User: The target is a Rap1a immunity protein domain-containing protein from an unclassified Sphingomonas: MSVGTFLTRADALKAQGIGAMLSPEFAALRDEAKAATRQLRAEDEARRAAGKRPIACVPEGSSVGIMKMLDGLNALSPAEKKQPLKDGYARVLAKRYPCG
The starting antibody Fv is: VH: EVQLLESGGGLVQPGGSLRLSCAASGFLIRTFDMAWVRQAPGKGLEWVSLLSEDADLIYYADSVKGRFTISRDNSKNTLFLQMNRLRVEDTAVYFCVRLTVTPTTLKILWGRGTLVTVSS VL: DIQMTQSPSTLSASVGDRVTMTCRASQTVGTKLAWYQQKPGKAPKLLIYQASTLQSGIPSRFSGSGSGTEFTLTISSLQPDDVATYYCQQHYKGTTFGLGTKVEIK

Predicted complex (target, then binder):
């Protein structure tokens, strides 16, 4: 899904408070975000193996909280919000965990 | 082995305070959504407060908002519930829980519970 | 919130009896329903999730059925160890527990 679609669904759930946190729909959105994070980590492993600069330098055991991730995604440009969720996550993580 | 052990319950007068602790073993609390659930004597189960794994999402039941504070100490692998301005209706067994939330299921790992009695 | 109504509130039966109890939701919860067993002084124990899937380690005499708004927990042959209060819990929109069905031996 796009960043924009993800944000629309996440914002609607966030407005529901505790119902959102315990809902299957919120769990599905969290799974989408985790999948995007795993895809970024796999791409950075391939980049390092090819001698390329990684997109982000996330420390082991570290992650961006879902609320801070939503804030980062909401701050993206309209053009960036049309991109796949993976790419939006990559931009947020690159800003949060720069490689140098 | 995976378990949750609550402590800090007891008898307290209305208006008093208690701090509940929940020591986790066999897993890291920072990697799970955690919550407190209470059960008044002879009554059903009530969600009291939840803390997301990343600590960015916090919930309180309307009946405890402004009086209770959930927190954790990741270095001690311990969840807390600070309960202030206690009322008689807060009398219950308080369970610490670990949540596994999927698109199809909500699985709950329960602690043993700690009794809080609010009485004059 | 989705309200969960359990019936009966108390159920008495003999060892070996087939026991059924029901859980009704105020609106559809699909199949997103769990059953818990709670004995006095103990925490609730998961029996069934997703309406009909038996949790690992739970005896096969327990079964669940239903979808939407009506759900049934069945004990095919009641044992003394099954004396407890049984709660349903929905996971469709947030979560709520029913008030329980207390099962007793005659």
């Amino acid at each position: 899904m796009s960043v924009g679609t993800f944000l629309t669904r996440a914002d609607a759930l966030k407005a529901q408070g505790i119902g959102a946190m315990l809902s299957p729909e919120f769990a599905a959105l969290r799974d989408e975000a985790k999948a995007a994070t795993r895809q970024l980590r796999a791409e950075d492993e391939a980049r390092r193996a090819a001698g390329k600069r990684p997109i982000a330098c996330v420390p082991e055991g570290s992650s961006v909280g879902i609320m801070k991730m939503l804030d980062g995604l909401n701050a993206l440009s309209p053009a960036e919000k049309k991109q796949p969720l993976k790419d939006g996550y990559a931009r947020v993580l690159a800003k949060r965990y720069p490689c140098g | 082995e995976v378990q949750l052990l609550e402590s800090g319950g007891g008898l307290v007068q209305p208006g008093g305070s208690l701090r509940l602790s929940c020591a986790a073993s066999g897993f890291l609390i920072r990697t799970f959504d955690m919550a407190w659930v209470r059960q008044a004597p002879g009554k059903g189960l009530e969600w009291v407060s939840l803390l997301s794994e990343d600590a960015d999402l916090i919930y309180y039941a309307d009946s405890v908002k402004g009086r209770f504070t959930i927190s954790r100490d990741n270095s001690k692998n311990t969840l807390f519930l600070q309960m202030n301005r206690l009322r008689v209706e807060d009398t219950a067994v308080y369970f610490c829980v670990r949540l596994t939330v999927t698109p199809t299921t909500l699985k709950i790992l329960w602690g043993r519970g700690t009794l809080v009695t609010v009485s004059s | 919130d989705i309200q969960m109504t359990q019936s009966p509130s108390t159920l008495s039966a003999s060892v070996g009896d087939r026991v059924t109890m029901t859980c009704r939701a105020s609106q559809t919860v699909g199949t997103k329903l769990a059953w818990y067993q709670q004995k006095p002084g103990k925490a609730p124990k998961l029996l069934i999730y997703q309406a009909s899937t038996l949790q690992s380690g739970i005896p096969s005499r327990f079964s669940g059925s239903g979808s939407g708004t009506e759900f049934t927990l069945t004990i095919s042959s009641l044992q003394p160890d099954d004396v407890a209060t049984y709660y349903c819990q929905q996971h469709y929109k947030g979560t709520t527990f029913g008030l329980g069905t207390k099962v007793e031996i005659k």
Where do they meet?

Advisor: Mainly along the target's helical stretch from I18 to R30, and around G65 to K68. Numbering is sequential along each chain, with HC and LC marking the antibody's heavy and light chains and unprefixed residues belonging to the target. All structures and binding outcomes here are computed, and none comes from an assay.

User: With the starting design as the reference, the first trial is HC L99I. This CDR-H3 leucine grazes L22. What happens?

Advisor: Predicted binding is essentially unchanged. Isoleucine sits more firmly against L22, while HC D54 slips off G65. Either hydrophobic side chain seems to fit, and the reference stays.

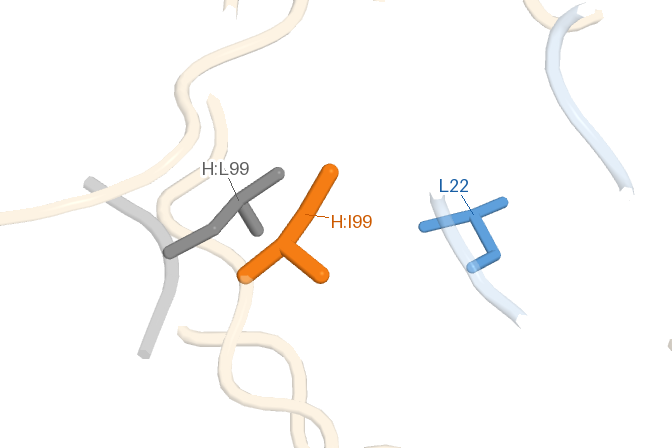
HC L99I beside L22, with the old side chain gray, the new one orange and target residues blue. Dashes in these pictures mark polar contacts in a single prediction; a bond that most other predictions lack is treated as absent in the text.

User: What about HC S52R/L106I? The serine lightly brushes M21, and the leucine L22.

Advisor: The pair is predicted to be damaging. No reliable pose emerges, so there are no new contacts to read. Arginine may be too bulky here, but neither replacement is tested alone.

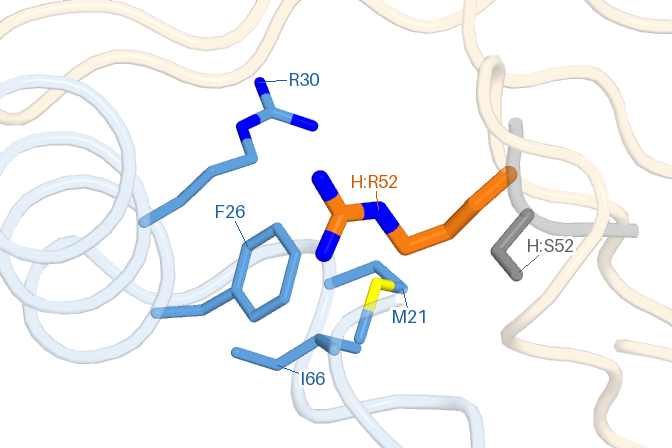
HC S52R with M21, F26, R30 and I66.

User: Next is HC D54L/D56N, in CDR-H2. HC D54 touches G65 and hydrogen-bonds to the I66 backbone; HC D56 touches G65 and M67 and bonds to the K68 backbone.

Advisor: Predicted binding is reduced, and the model cannot place the antibody with confidence. Carboxylates accept backbone hydrogen bonds well, so removing both may loosen this edge.

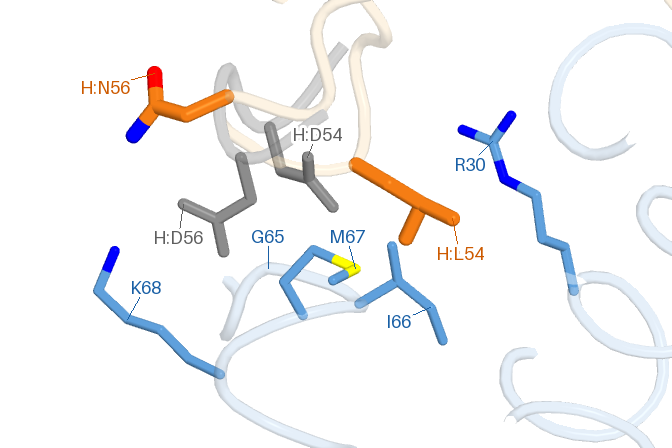
HC D54L/D56N laid onto the earlier design's pose, with R30 and G65 to K68.

User: And LC Y92A, where the CDR-L3 tyrosine just reaches P24?

Advisor: That replacement is predicted to be tolerated, though it is not kept. Alanine skims P24 and E25, so the ring apparently contributes little.

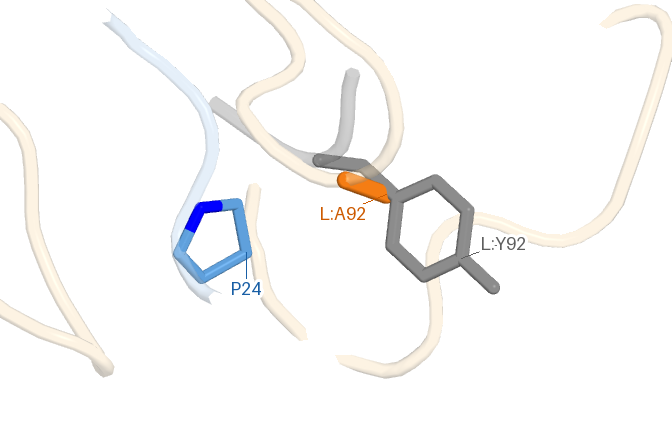
LC Y92A near P24.

User: In HC D33Q/L57M/L106W, the aspartate starts with a salt bridge to R30, HC L57 rests on M21 and F26, and HC L106 grazes L22. How does it fare?

Advisor: About the same in predicted binding, so the reference stands. Glutamine bonds to the M21 backbone, methionine extends to I66 and M67, and tryptophan meets L22 and P24. The HC D33 salt bridge and HC D54's contacts disappear, so gains and losses may cancel.

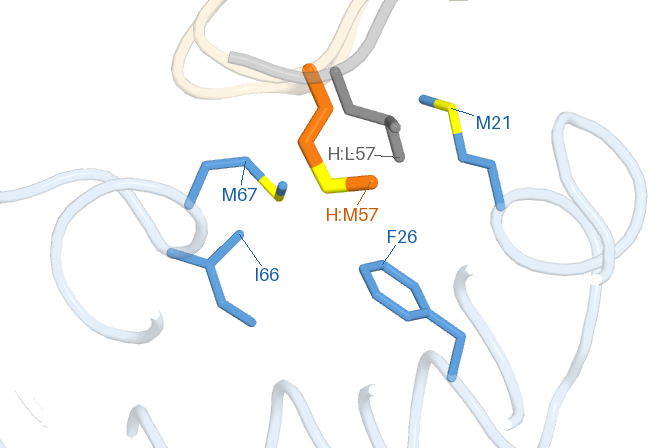
HC L57M among M21, F26, I66 and M67.

User: What does HC L50V do? This CDR-H2 leucine lies against I18, M21 and L22.

Advisor: It is predicted to be advantageous and becomes the reference. Valine keeps I18 and M21 but releases L22, and HC D54 loses its bond to I66. Fewer contacts hardly explain a gain; perhaps the shorter side chain lets this hydrophobic patch settle more comfortably.

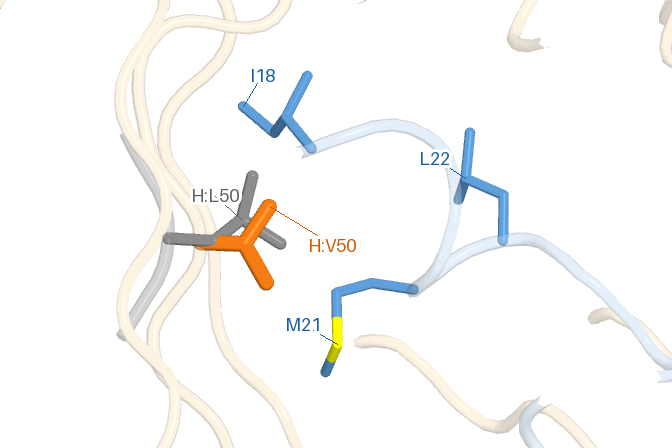
HC L50V with I18, M21 and L22.

User: In that reference, LC T95 touches I18. What about LC T95I?

Advisor: Predicted binding is reduced. Isoleucine contacts L22 instead, and HC L57 loses I66. The larger side chain may nudge the target out of position.

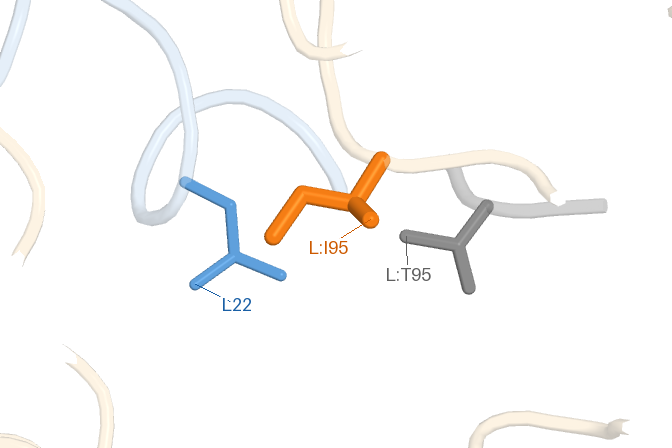
LC T95I near L22, with the old binder laid onto the new pose.

User: Now HC D33N/L57P. The aspartate touches M21 and pairs with R30, and the leucine meets F26, I66 and M67.

Advisor: These are predicted to be tolerated, leaving the reference in place. Asparagine keeps only M21, and proline makes no lasting contact. New hydrogen bonds, from HC D54 to S63 and between the HC V101 backbone and R30, may compensate.

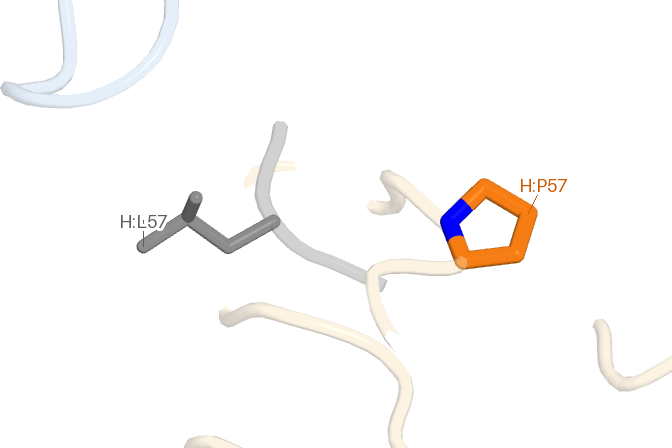
HC L57P, with the old binder laid onto the new pose and no target residue close enough to draw.

User: HC D33S/K107N changes that same aspartate, plus a CDR-H3 lysine with no stable target contact. The result?

Advisor: Predicted binding is improved, and both replacements enter the reference. Serine only brushes M21, and asparagine stays clear of the target. The HC V101 backbone now bonds to R30, and LC H91 to S23 and the G19 backbone. The benefit may therefore be indirect, and this trial cannot apportion it.

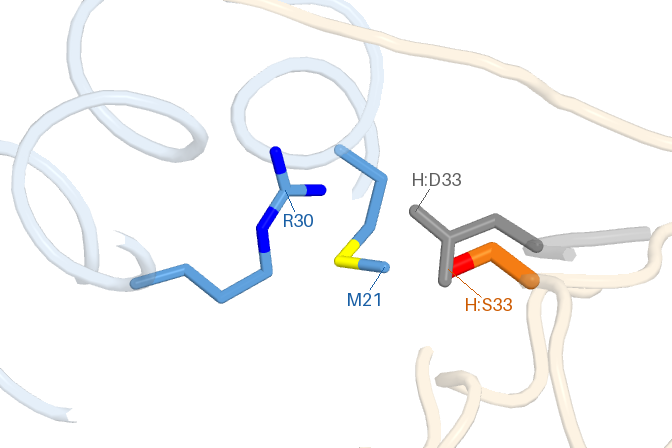
HC D33S with M21 and R30.

User: Take HC V50L/D54G/D56K. The valine touches I18 and M21, HC D54 skims S63, G65 and I66, and HC D56 lies along G65, M67 and K68, bonding to the backbone.

Advisor: Predicted binding is sharply reduced. Leucine trades I18 for L22, glycine makes no lasting contact, and lysine merely grazes I66. Lysine cannot accept the aspartate's hydrogen bonds and puts positive charge near K68, a plausible cause, although the other replacements may share the blame.

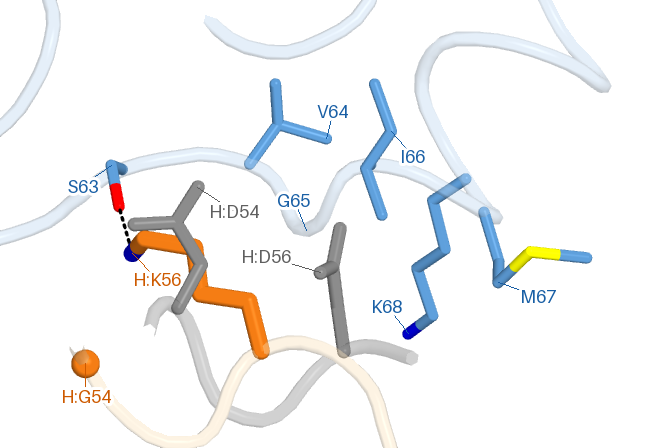
HC D54G/D56K with the target's S63 to K68.

User: What about HC S33D alone, where the serine only brushes M21?

Advisor: It is predicted to be damaging. The R30 salt bridge returns, but the HC V101 backbone bond to R30 goes, as does LC K32's salt bridge with E25. In this setting, the regained charge pair seems not to repay what it displaces.

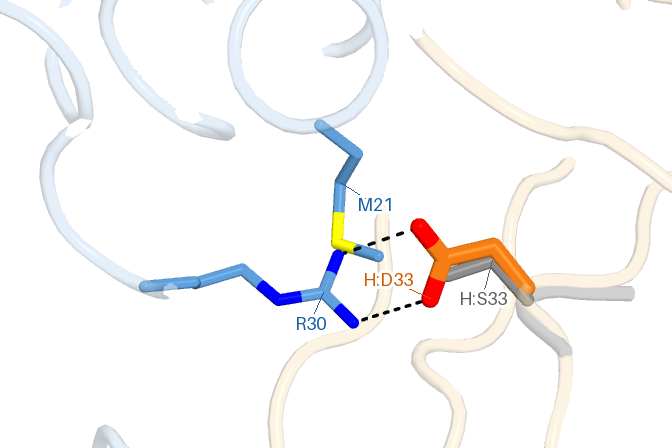
HC S33D beside M21 and R30.

User: And HC V101N? This CDR-H3 valine touches L22 and A27, with its backbone bonded to R30.

Advisor: Predicted binding holds level, and the replacement is not kept. Asparagine gives up L22 but adds hydrogen bonds to R30 and the M21 backbone, apparently an even exchange.

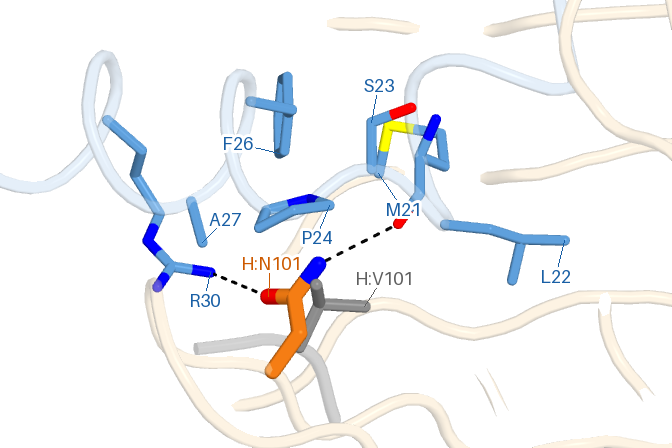
HC V101N with M21 to P24, F26, A27 and R30.

User: HC E53, in CDR-H2, forms salt bridges with R30 and K34. How does HC E53M compare?

Advisor: It is predicted to be severely damaging. Methionine only rests against R30, and LC H91 loses its bond to S23. Probably the charge pairs are lost with too little in return.

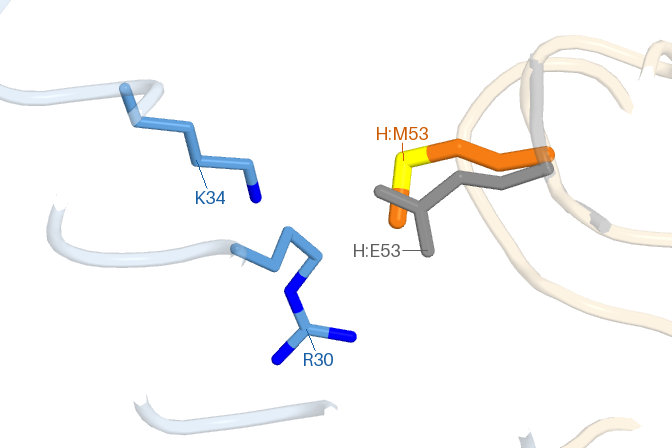
HC E53M with R30 and K34.

User: Then comes HC S33D/E53Y/V101N. Beforehand, serine brushes M21, glutamate pairs with R30 and K34, and valine contacts L22, A27 and R30.

Advisor: The combination is predicted to be advantageous and becomes the reference. Aspartate touches M21 and pairs with R30, tyrosine lies against R30 and K34, and asparagine bonds to the backbone at M21 and S23. Aspartate may take over the charge pairing while the ring covers both long basic side chains. Tyrosine is never tested alone, so the credit belongs to the set.

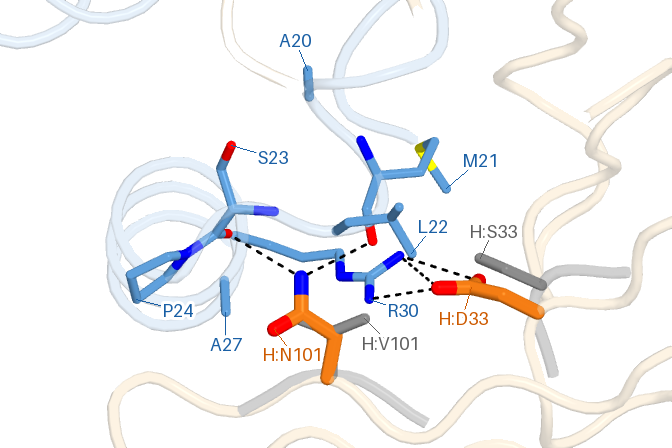
HC S33D/V101N with A20 to P24, A27 and R30.

User: What of HC D56N/N101D/L106R? HC D56 touches G65 and M67 and bonds to the I66 and M67 backbone, HC N101 has those new backbone bonds, and HC L106 grazes L22.

Advisor: Predicted binding is greatly reduced, with no dependable pose. Aspartate cannot donate hydrogen bonds as asparagine does, arginine brings charge near hydrophobic L22, and the carboxylate at HC 56 is gone. Any of these could be responsible.

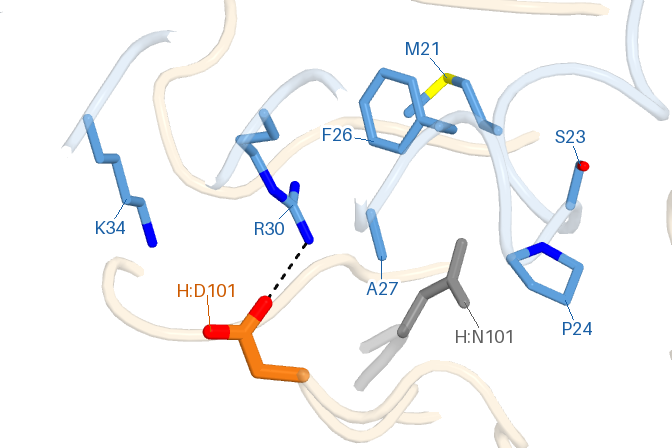
HC N101D with M21, S23, P24, F26, A27, R30 and K34.

User: Which design is best overall?

Advisor: The one carrying HC L50V/E53Y/V101N/K107N, with HC D33 restored. Its predicted binding is much improved over the start, though the modelled interface is only moderately certain.
Its sequence is: VH: EVQLLESGGGLVQPGGSLRLSCAASGFLIRTFDMAWVRQAPGKGLEWVSVLSYDADLIYYADSVKGRFTISRDNSKNTLFLQMNRLRVEDTAVYFCVRLTNTPTTLNILWGRGTLVTVSS VL: DIQMTQSPSTLSASVGDRVTMTCRASQTVGTKLAWYQQKPGKAPKLLIYQASTLQSGIPSRFSGSGSGTEFTLTISSLQPDDVATYYCQQHYKGTTFGLGTKVEIK

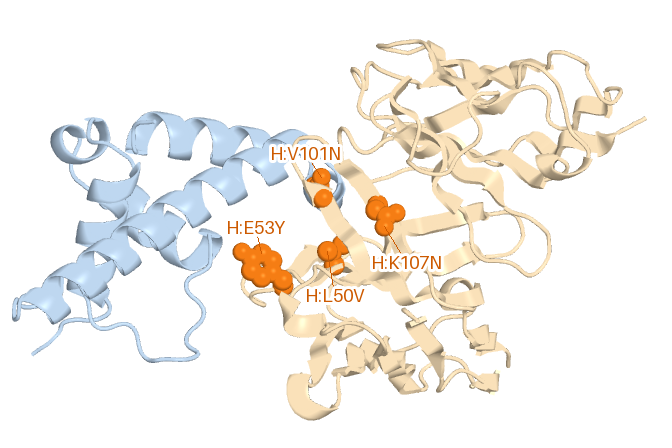
The whole final complex, with the target pale blue, the binder pale orange and side chains that differ from the start as orange spheres.

User: So what does this target want from a binder?

Advisor: The predictions favor hydrophobic cover for I18, M21 and L22, supplied by HC W47, V50, Y59 and L99, with valine preferred to leucine at HC 50. Nearby, they favor hydrogen-bonding side chains such as HC N101 and LC H91, and LC K32 offers a positive charge to E25.

R30 and K34 seem to want an acidic partner nearby: either HC E53 with serine at HC 33, or HC D33 alongside Y53 and N101. These positions are best judged together. Aspartate at HC 56 suits the backbone around I66 and M67, and every variant replacing it loses predicted binding, though always with other changes present.

The predictions argue against isoleucine at LC 95, against methionine at HC 53 with no acid at HC 33, and, less certainly, against arginine at HC 52 or 106 and aspartate at HC 101.